Student: A tyrosine on a helix of Archease, from Caligidae, sits in the site this minibinder faces, with acidic residues nearby.

The target sequence is: MEQVHATQESDPDRSTVGYEYLDHTADVQIHSWASTLREAIEQSALGLFNYMTDLQKVESKSILVLKADGHDLESLLYNFLDECLYHFHAEEYFVASEIEIIDFDRRPKETESLSITARLIGETFDLSKHTPGTEIKAITYSAMQIHENDSFSQIFVIVDI

The starting binder, our first baseline, is: NEEEEEEERRRRDLRFIRRFLSKAISRGPWKAVERLLRRYEGASYYDEVIEIFAEVLAEFLAQ

Predicted complex (target, then binder):
């Protein structure tokens, strides 16, 4: 039911790569963008973590390598963000301030799935150091949108809080 | 109203709990499962949390 907003190509005040949070009833919608889809996905995951804590206070102390698969781009995005959340909750609240997709297989052979392998760089959340934000509980498919143009990609994802 | 907001929060918590337990029981570590259950010990719906845990565990063991 969510509207799809065409990205204005020549908005000089908007960053060429980034994320933002949009109002959506009782949930939050993460809108992310970059010049490539790979980078927009990185921004989407950064937006996920930044909602839960101020990433400017997160140091690059350890690395977590994640892998996710999907049968299409939407399921791949969902599964990747869901892996980020799982490790946050299972790995004593690991928070990434830098995310690098090191392998993005979007044209697999017929019997294989699309996949992402990413390096998440950051540290365990620590209340004495980090600012608590709002915990994200789930990624949803609700109104999920992936828009990819030659020089601009953007993503909309609604998450449960 | 407050009752509707509390019910919505309960539903979101239980959905989160089921998804997390489904992964953690199979993938580990077990301490993650213990931490989750302890996190919700004070909730008014804790009986439902235990029921979900039992269901997910039974599904895992039946594989």
């Amino acid at each position: 039911m969510e509207q799809v907003h065409a990205t204005q190509e020549s908005d000089p005040d908007r960053s060429t790569v980034g994320y933002e949070y949009l109002d959506h009833t009782a949930d939050v919608q993460i809108h992310s963008w970059a010049s490539t889809l790979r980078e927009a996905i990185e921004q989407s995951a950064l937006g996920l973590f930044n909602y839960m804590t101020d990433l400017q206070k997160v140091e690059s102390k350890s690395i977590l390598v994640l892998k996710a698969d999907g049968h299409d781009l939407e399921s791949l995005l969902y599964n990747f963000l869901d892996e980020c959340l799982y490790h946050f909750h299972a790995e004593e609240y690991f928070v990434a301030s830098e995310i690098e997709i090191i392998d993005f297989d979007r044209r697999p052979k017929e019997t294989e799935s699309l996949s992402i392998t990413a390096r998440l760089i950051g540290e365990t959340f620590d209340l004495s150091k980090h600012t608590p934000g709002t915990e994200i509980k789930a990624i949803t498919y609700s109104a999920m949108q992936i828009h990819e143009n030659d020089s601009f990609s953007q993503i909309f994802v609604i998450v449960d809080i | 109203n407050e009752e509707e907001e509390e019910e919505e929060r309960r539903r979101r918590d239980l959905r989160f709990i089921r998804r997390f337990l489904s992964k953690a029981i199979s993938r580990g570590p077990w301490k993650a499962v213990e931490r989750l259950l302890r996190r919700y010990e004070g909730a008014s719906y804790y009986d439902e949390v235990i029921e979900i845990f039992a269901e997910v565990l039974a599904e895992f063991l039946a594989q």

Tutor: That tyrosine is the target's Y86. The structures and every shift in binding discussed here are computed, with no measurement to confirm them.

Student: The binder's K23, in helix 1, forms a salt bridge with target D82 and rests against Y86. Does K23F tend to improve or spoil predicted binding?

Tutor: It tends to spoil it badly. The variant has no reliable placement on the target. Phenylalanine cannot pair with an acid, so the lost charge is a likely cause.

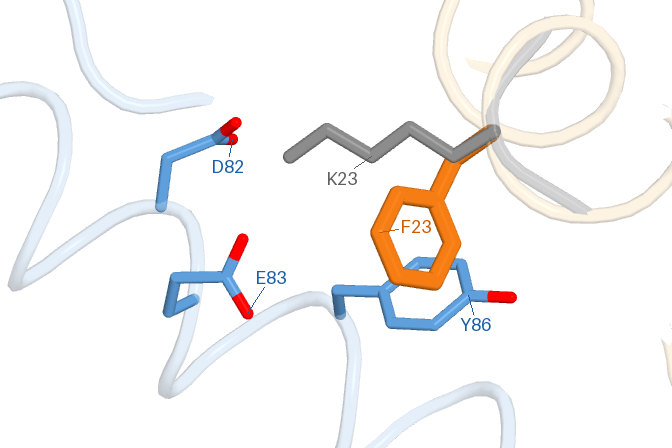
K23F laid onto the earlier pose near D82, E83 and Y86, with the old side chain gray, the new one orange and target residues blue. Dashes in these pictures mark polar contacts in a single prediction; some don't hold up in repeat predictions, and the text doesn't count them.

Student: Next is R15K+A24L+A32I+R39K. In helix 1, R15 grazes target D160 and A24 grazes Y86; in helix 2, A32 sits against target A90 and R39 pairs with E135. Is this variant predicted to retain less affinity than the baseline?

Tutor: Yes, far less, and its docking is uncertain. Larger side chains replacing the alanines might crowd the interface, but this variant cannot separate the edits.

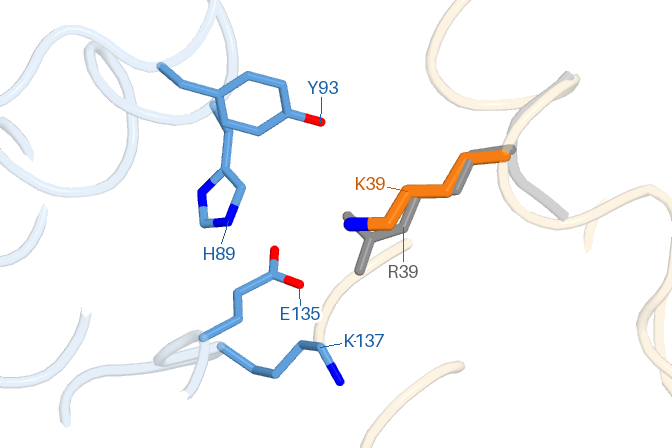
R39K laid onto the earlier pose near target H89, Y93, E135 and K137.

Student: The binder's loop residue P29 has no lasting target contact. What does P29N do to complex formation?

Tutor: It is predicted to favor it strongly, and this becomes the baseline. N29 hydrogen-bonds to target Y86, while the binder's G28 loses its backbone bond to that residue. Binder K23 gains a salt bridge with target E83, and R12 loses its bridge with D27. Asparagine offers a polar side chain and a freer backbone than proline, which probably helps the loop settle around the tyrosine.

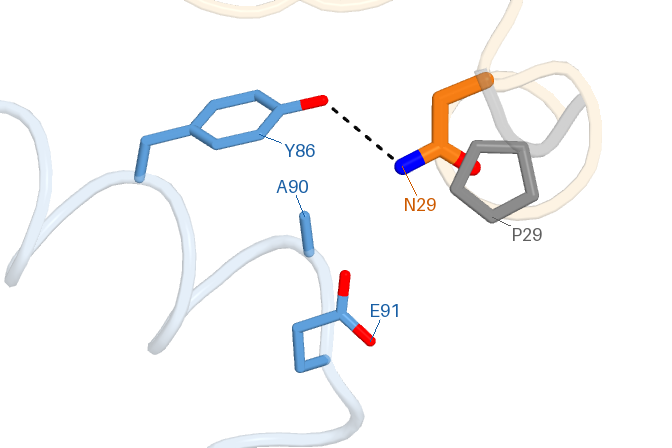
P29N with target Y86, A90 and E91.

Student: F20, in the binder's first helix, lies against target Y86, H89 and A90. Which direction does predicted binding move with F20I?

Tutor: Downward. Isoleucine only brushes those residues. New hydrogen bonds, from binder R19 to the target's K137 backbone and from N29 to E91, do not compensate. The patch seems to need the reach and broad face of a ring.

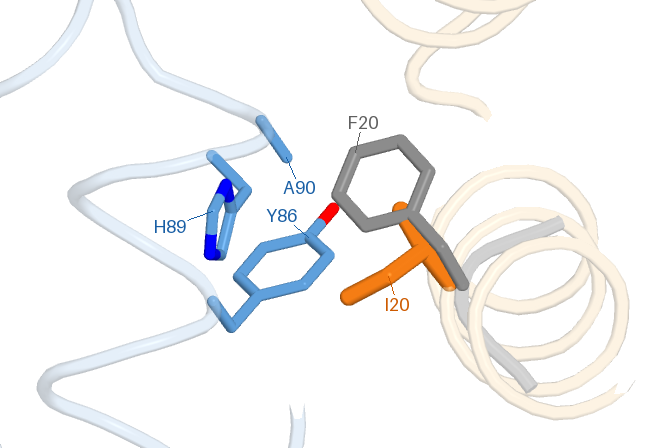
F20I with target Y86, H89 and A90.

Student: In the baseline, R12 of helix 1 hydrogen-bonds to the backbone of target I161. Would R12K help or hurt the modelled interaction?

Tutor: Help, so it is carried forward. K12 forms a salt bridge with target D27 instead. Both side chains are positive, but lysine's compact tip may meet that acid more easily in this pose.

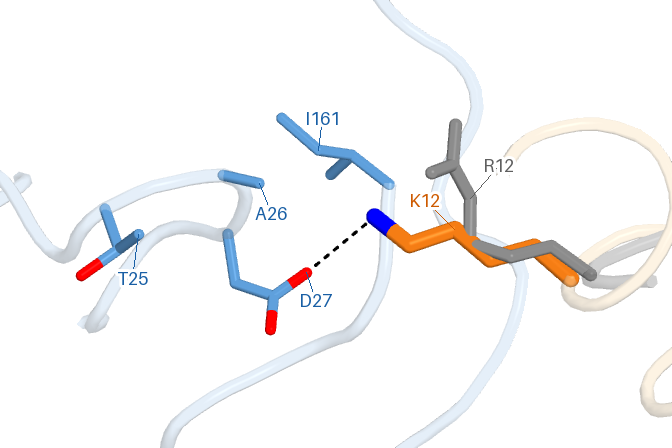
R12K with target T25, A26, D27 and I161.

Student: The binder's R19, also in helix 1, has a salt bridge to target D82. What is your verdict on R19F: a help, a hindrance or neither?

Tutor: A major hindrance to predicted binding. The binder adopts a different pose, with F19 against target H89, E135 and K137. Removing a polar partner for D82 probably loosens the original arrangement.

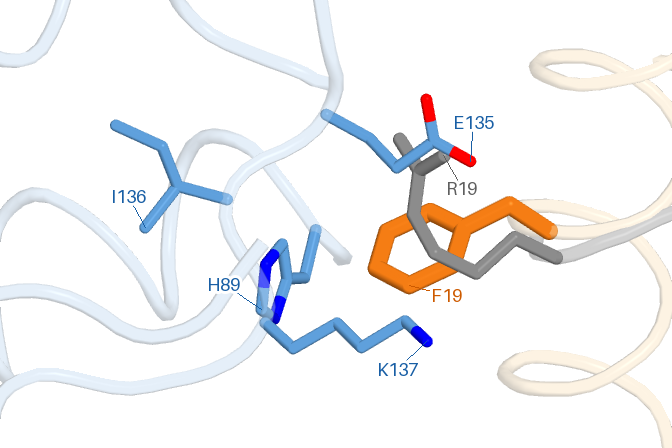
R19F near target H89, E135, I136 and K137, with the old binder laid onto the new pose.

Student: Binder K12 pairs with target D27, F16 lies against H89 and K137, R35 bonds to the A90 backbone, and R39 pairs with E135. Does K12P+F16L+R35Y+R39D tend to improve or spoil predicted binding?

Tutor: It spoils it severely, leaving no trustworthy pose. Proline can disrupt a helix, leucine covers less surface than phenylalanine, and aspartate could repel E135. Any of the edits may contribute.

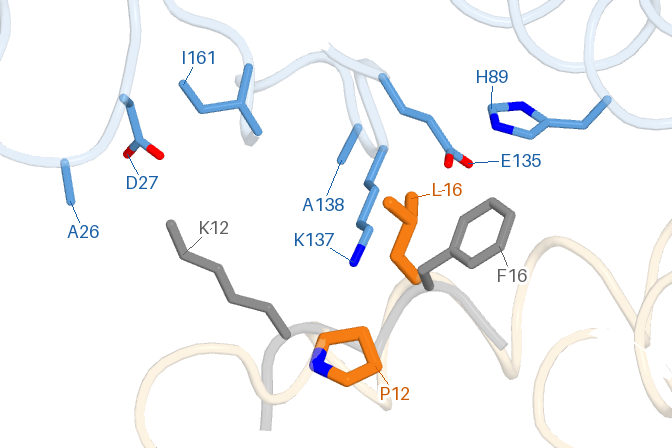
F16L and K12P laid onto the earlier pose near target A26, D27, H89 and K137.

Student: R39T alone changes the helix 2 arginine that pairs with target E135. Is it expected to retain less affinity than the baseline?

Tutor: Yes, much less. T39 keeps no stable contact with the target. Threonine is short and neutral, which suggests that this position needs a long, positive side chain to reach the glutamate.

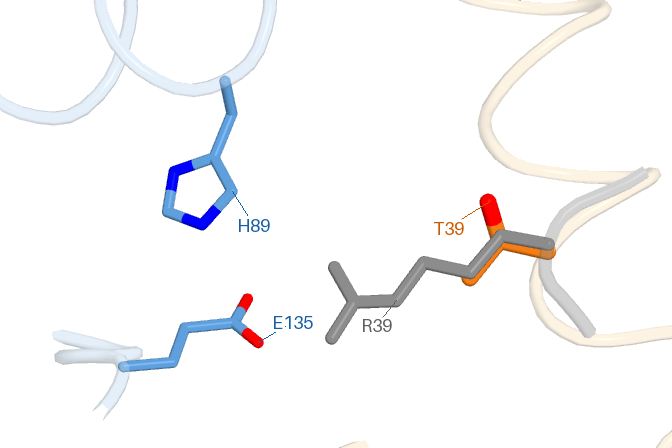
R39T with target H89 and E135.

Student: The binder's E34, in helix 2, makes no regular target contact. What is the prediction for complex formation with E34A?

Tutor: It is essentially unaffected, and the baseline stays. Alanine makes no contact either, as fits a position away from the interface.

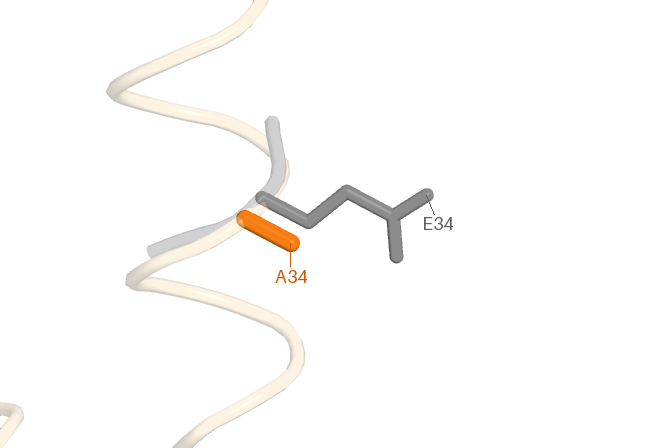
E34A, with no target residue close enough to draw.

Student: Its neighbor R35 hydrogen-bonds to the backbone of target A90. Which way does predicted binding move with R35Q?

Tutor: It stays about flat, so the edit is not kept. Q35 rests against target E91 and hydrogen-bonds to Y93, while binder N29 and K31 also pick up E91. The new contacts may simply balance the old one.

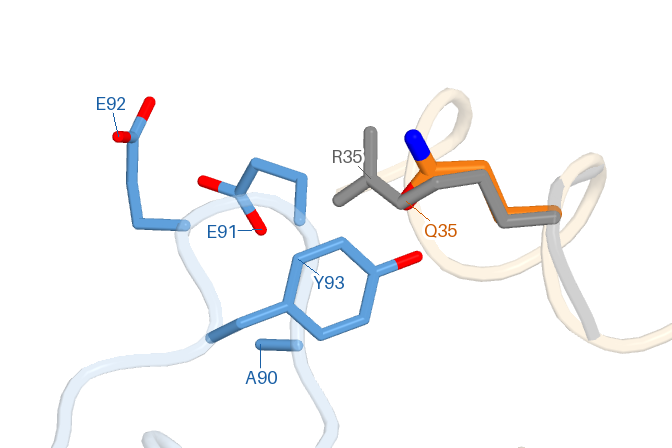
R35Q with target A90, E91, E92 and Y93.

Student: D13, in the binder's first helix, forms a salt bridge with target K137. Would D13Y help or hurt the predicted interaction?

Tutor: Hurt. The tyrosine lies against K137 but has no negative charge. Touching that lysine appears to be worth less than pairing with it.

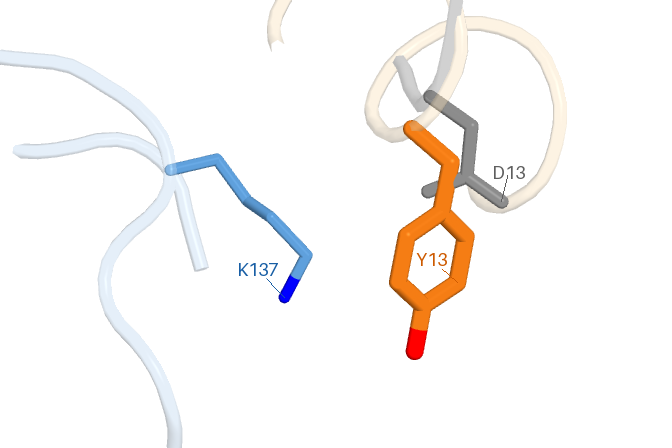
D13Y with target K137.

Student: A32I now comes by itself, changing the helix 2 alanine that sits against target A90. Is it a help, a hindrance or neither?

Tutor: A large hindrance in the prediction. I32 touches target A90 and E91, and hydrogen bonds appear from binder K12 to the A26 backbone and from R35 to Y93 and the H89 backbone. These gains do not explain the decline. A branched side chain may be too bulky for such a close approach.

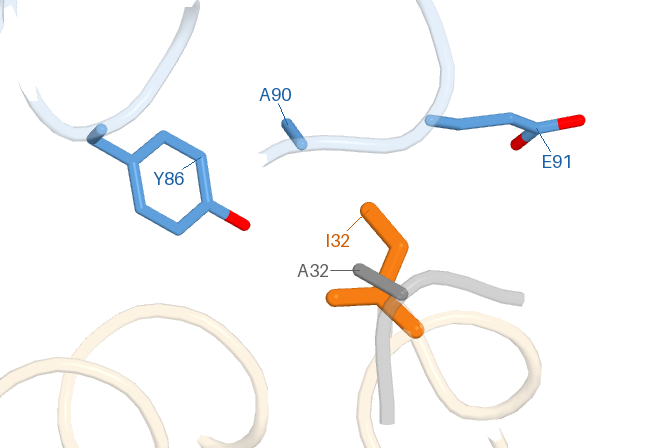
A32I with target Y86, A90 and E91.

Student: The binder's A24, in helix 1, just skims target Y86. Does A24F tend to improve or spoil modelled binding?

Tutor: It tends to spoil it. F24 covers target Y86, H89 and A90, but binder F20 gives up Y86 and A90 and touches L85, and K12 loses its bridge to D27. The two rings seem to compete for one patch.

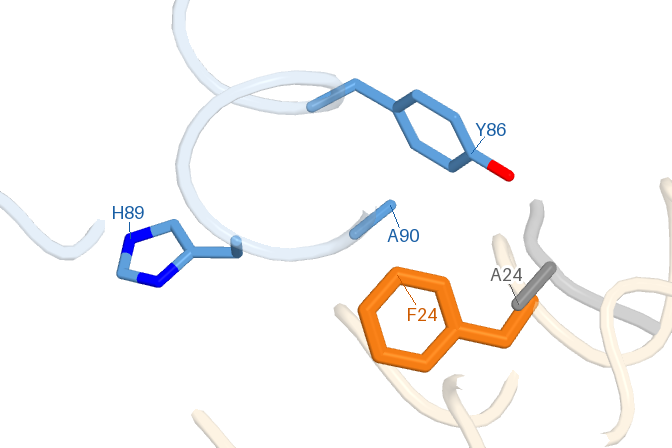
A24F with target Y86, H89 and A90.

Student: In E8V+R19H+R38A+I50L, only R19 has a steady target contact beforehand, its salt bridge with D82. E8, R38 and I50 are in helices 1, 2 and 3 respectively. Is this variant predicted to retain less affinity?

Tutor: No, it holds more, and the whole set enters the baseline. H19 nestles against target D82 and hydrogen-bonds to it, while V8, A38 and L50 stay out of contact. A polar ring plausibly suits that acid, but the others could act through the binder's fold, so no single edit earns the credit.

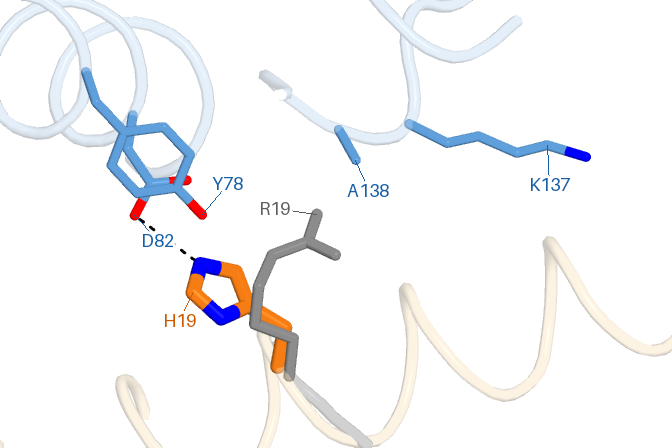
R19H with target Y78, D82, K137 and A138.

Student: Binder D13 pairs with target K137, N29 bonds to Y86, R39 pairs with E135, and K31 in helix 2 has no steady partner. How does D13G+N29S+K31R+R39K affect complex formation?

Tutor: It is predicted to be strongly disfavored, and the pose changes. G13 grazes target L127 and P132, K39 bonds to the F125 backbone, and S29 and R31 hold nothing. Losing several anchors together probably unseats the binder.

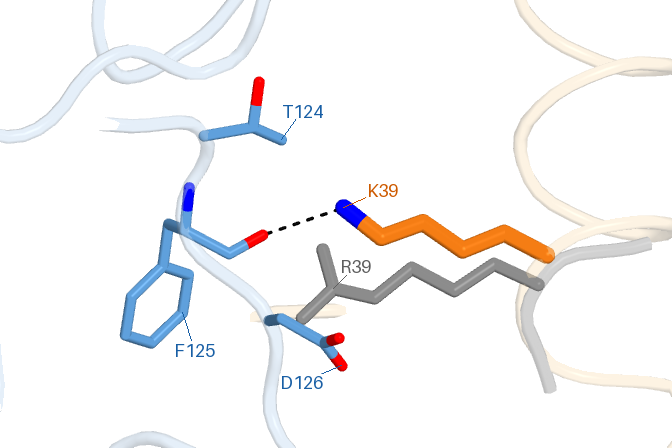
R39K near target T124, F125 and D126, with the old binder laid onto the new pose.

Student: In this baseline, R9 of helix 1 brushes target K137, R15 pairs with D160, H19 bonds to D82, and R35 lightly touches A90 and E92. Where does predicted binding move with R9E+R15H+H19Y+R35H?

Tutor: Sharply downward. E9 pairs with target K137, Y19 keeps the D82 contacts, and H35 bonds to the H89 and E91 backbones and lies against A90 and Y93. However, H15 lets go of D160, and binder K12 loses D27. Binder F20 trades target A90 for L85, as N29 gains E91 and L36 gains A90. The lost salt bridges may outweigh the gains, though blame cannot be assigned to one edit.

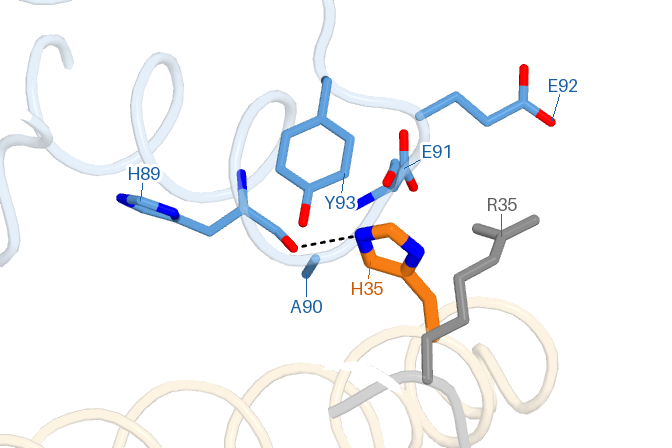
R35H with target H89, A90, E91, E92 and Y93.

Student: Which design is best overall?

Tutor: The one carrying E8V+R12K+R19H+P29N+R38A+I50L. It has a confidently modelled interface and is predicted to bind far better than the start.

Its sequence is: NEEEEEEVRRRKDLRFIRHFLSKAISRGNWKAVERLLARYEGASYYDEVLEIFAEVLAEFLAQ

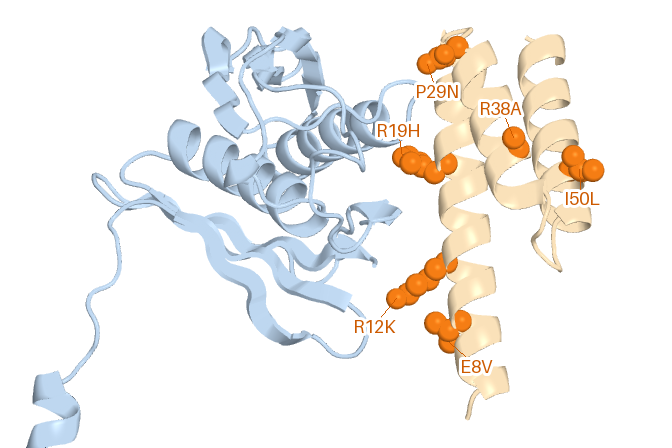
The final complex, with the target pale blue, the binder pale orange and side chains that differ from the start as orange spheres.

Student: So what does this target want from a binder?

Tutor: The predictions favor a snug center around target Y86, H89 and A90. The binder supplies an aromatic ring at F20, small side chains at A24 and A32, and a hydrogen bond from N29 to Y86. F16 also lies against H89 and K137, though it is never changed alone.

Around that center, they favor matched charges. Binder K23 pairs with target D82 and E83, R39 with E135, K12 with D27, and D13 with K137. R27 with E83 and R15 with D160 fit the pattern, without being tested singly. Position 19 seems to need a polar partner for D82, histidine in the best design. Positions 34 and 35 tolerate alanine and glutamine respectively.

The predictions argue against trading salt bridges for aromatic rings that cannot pair with the charge, shortening position 39 to a neutral residue, shrinking F20, or adding bulk at 24 and 32, even when doing so creates new contacts.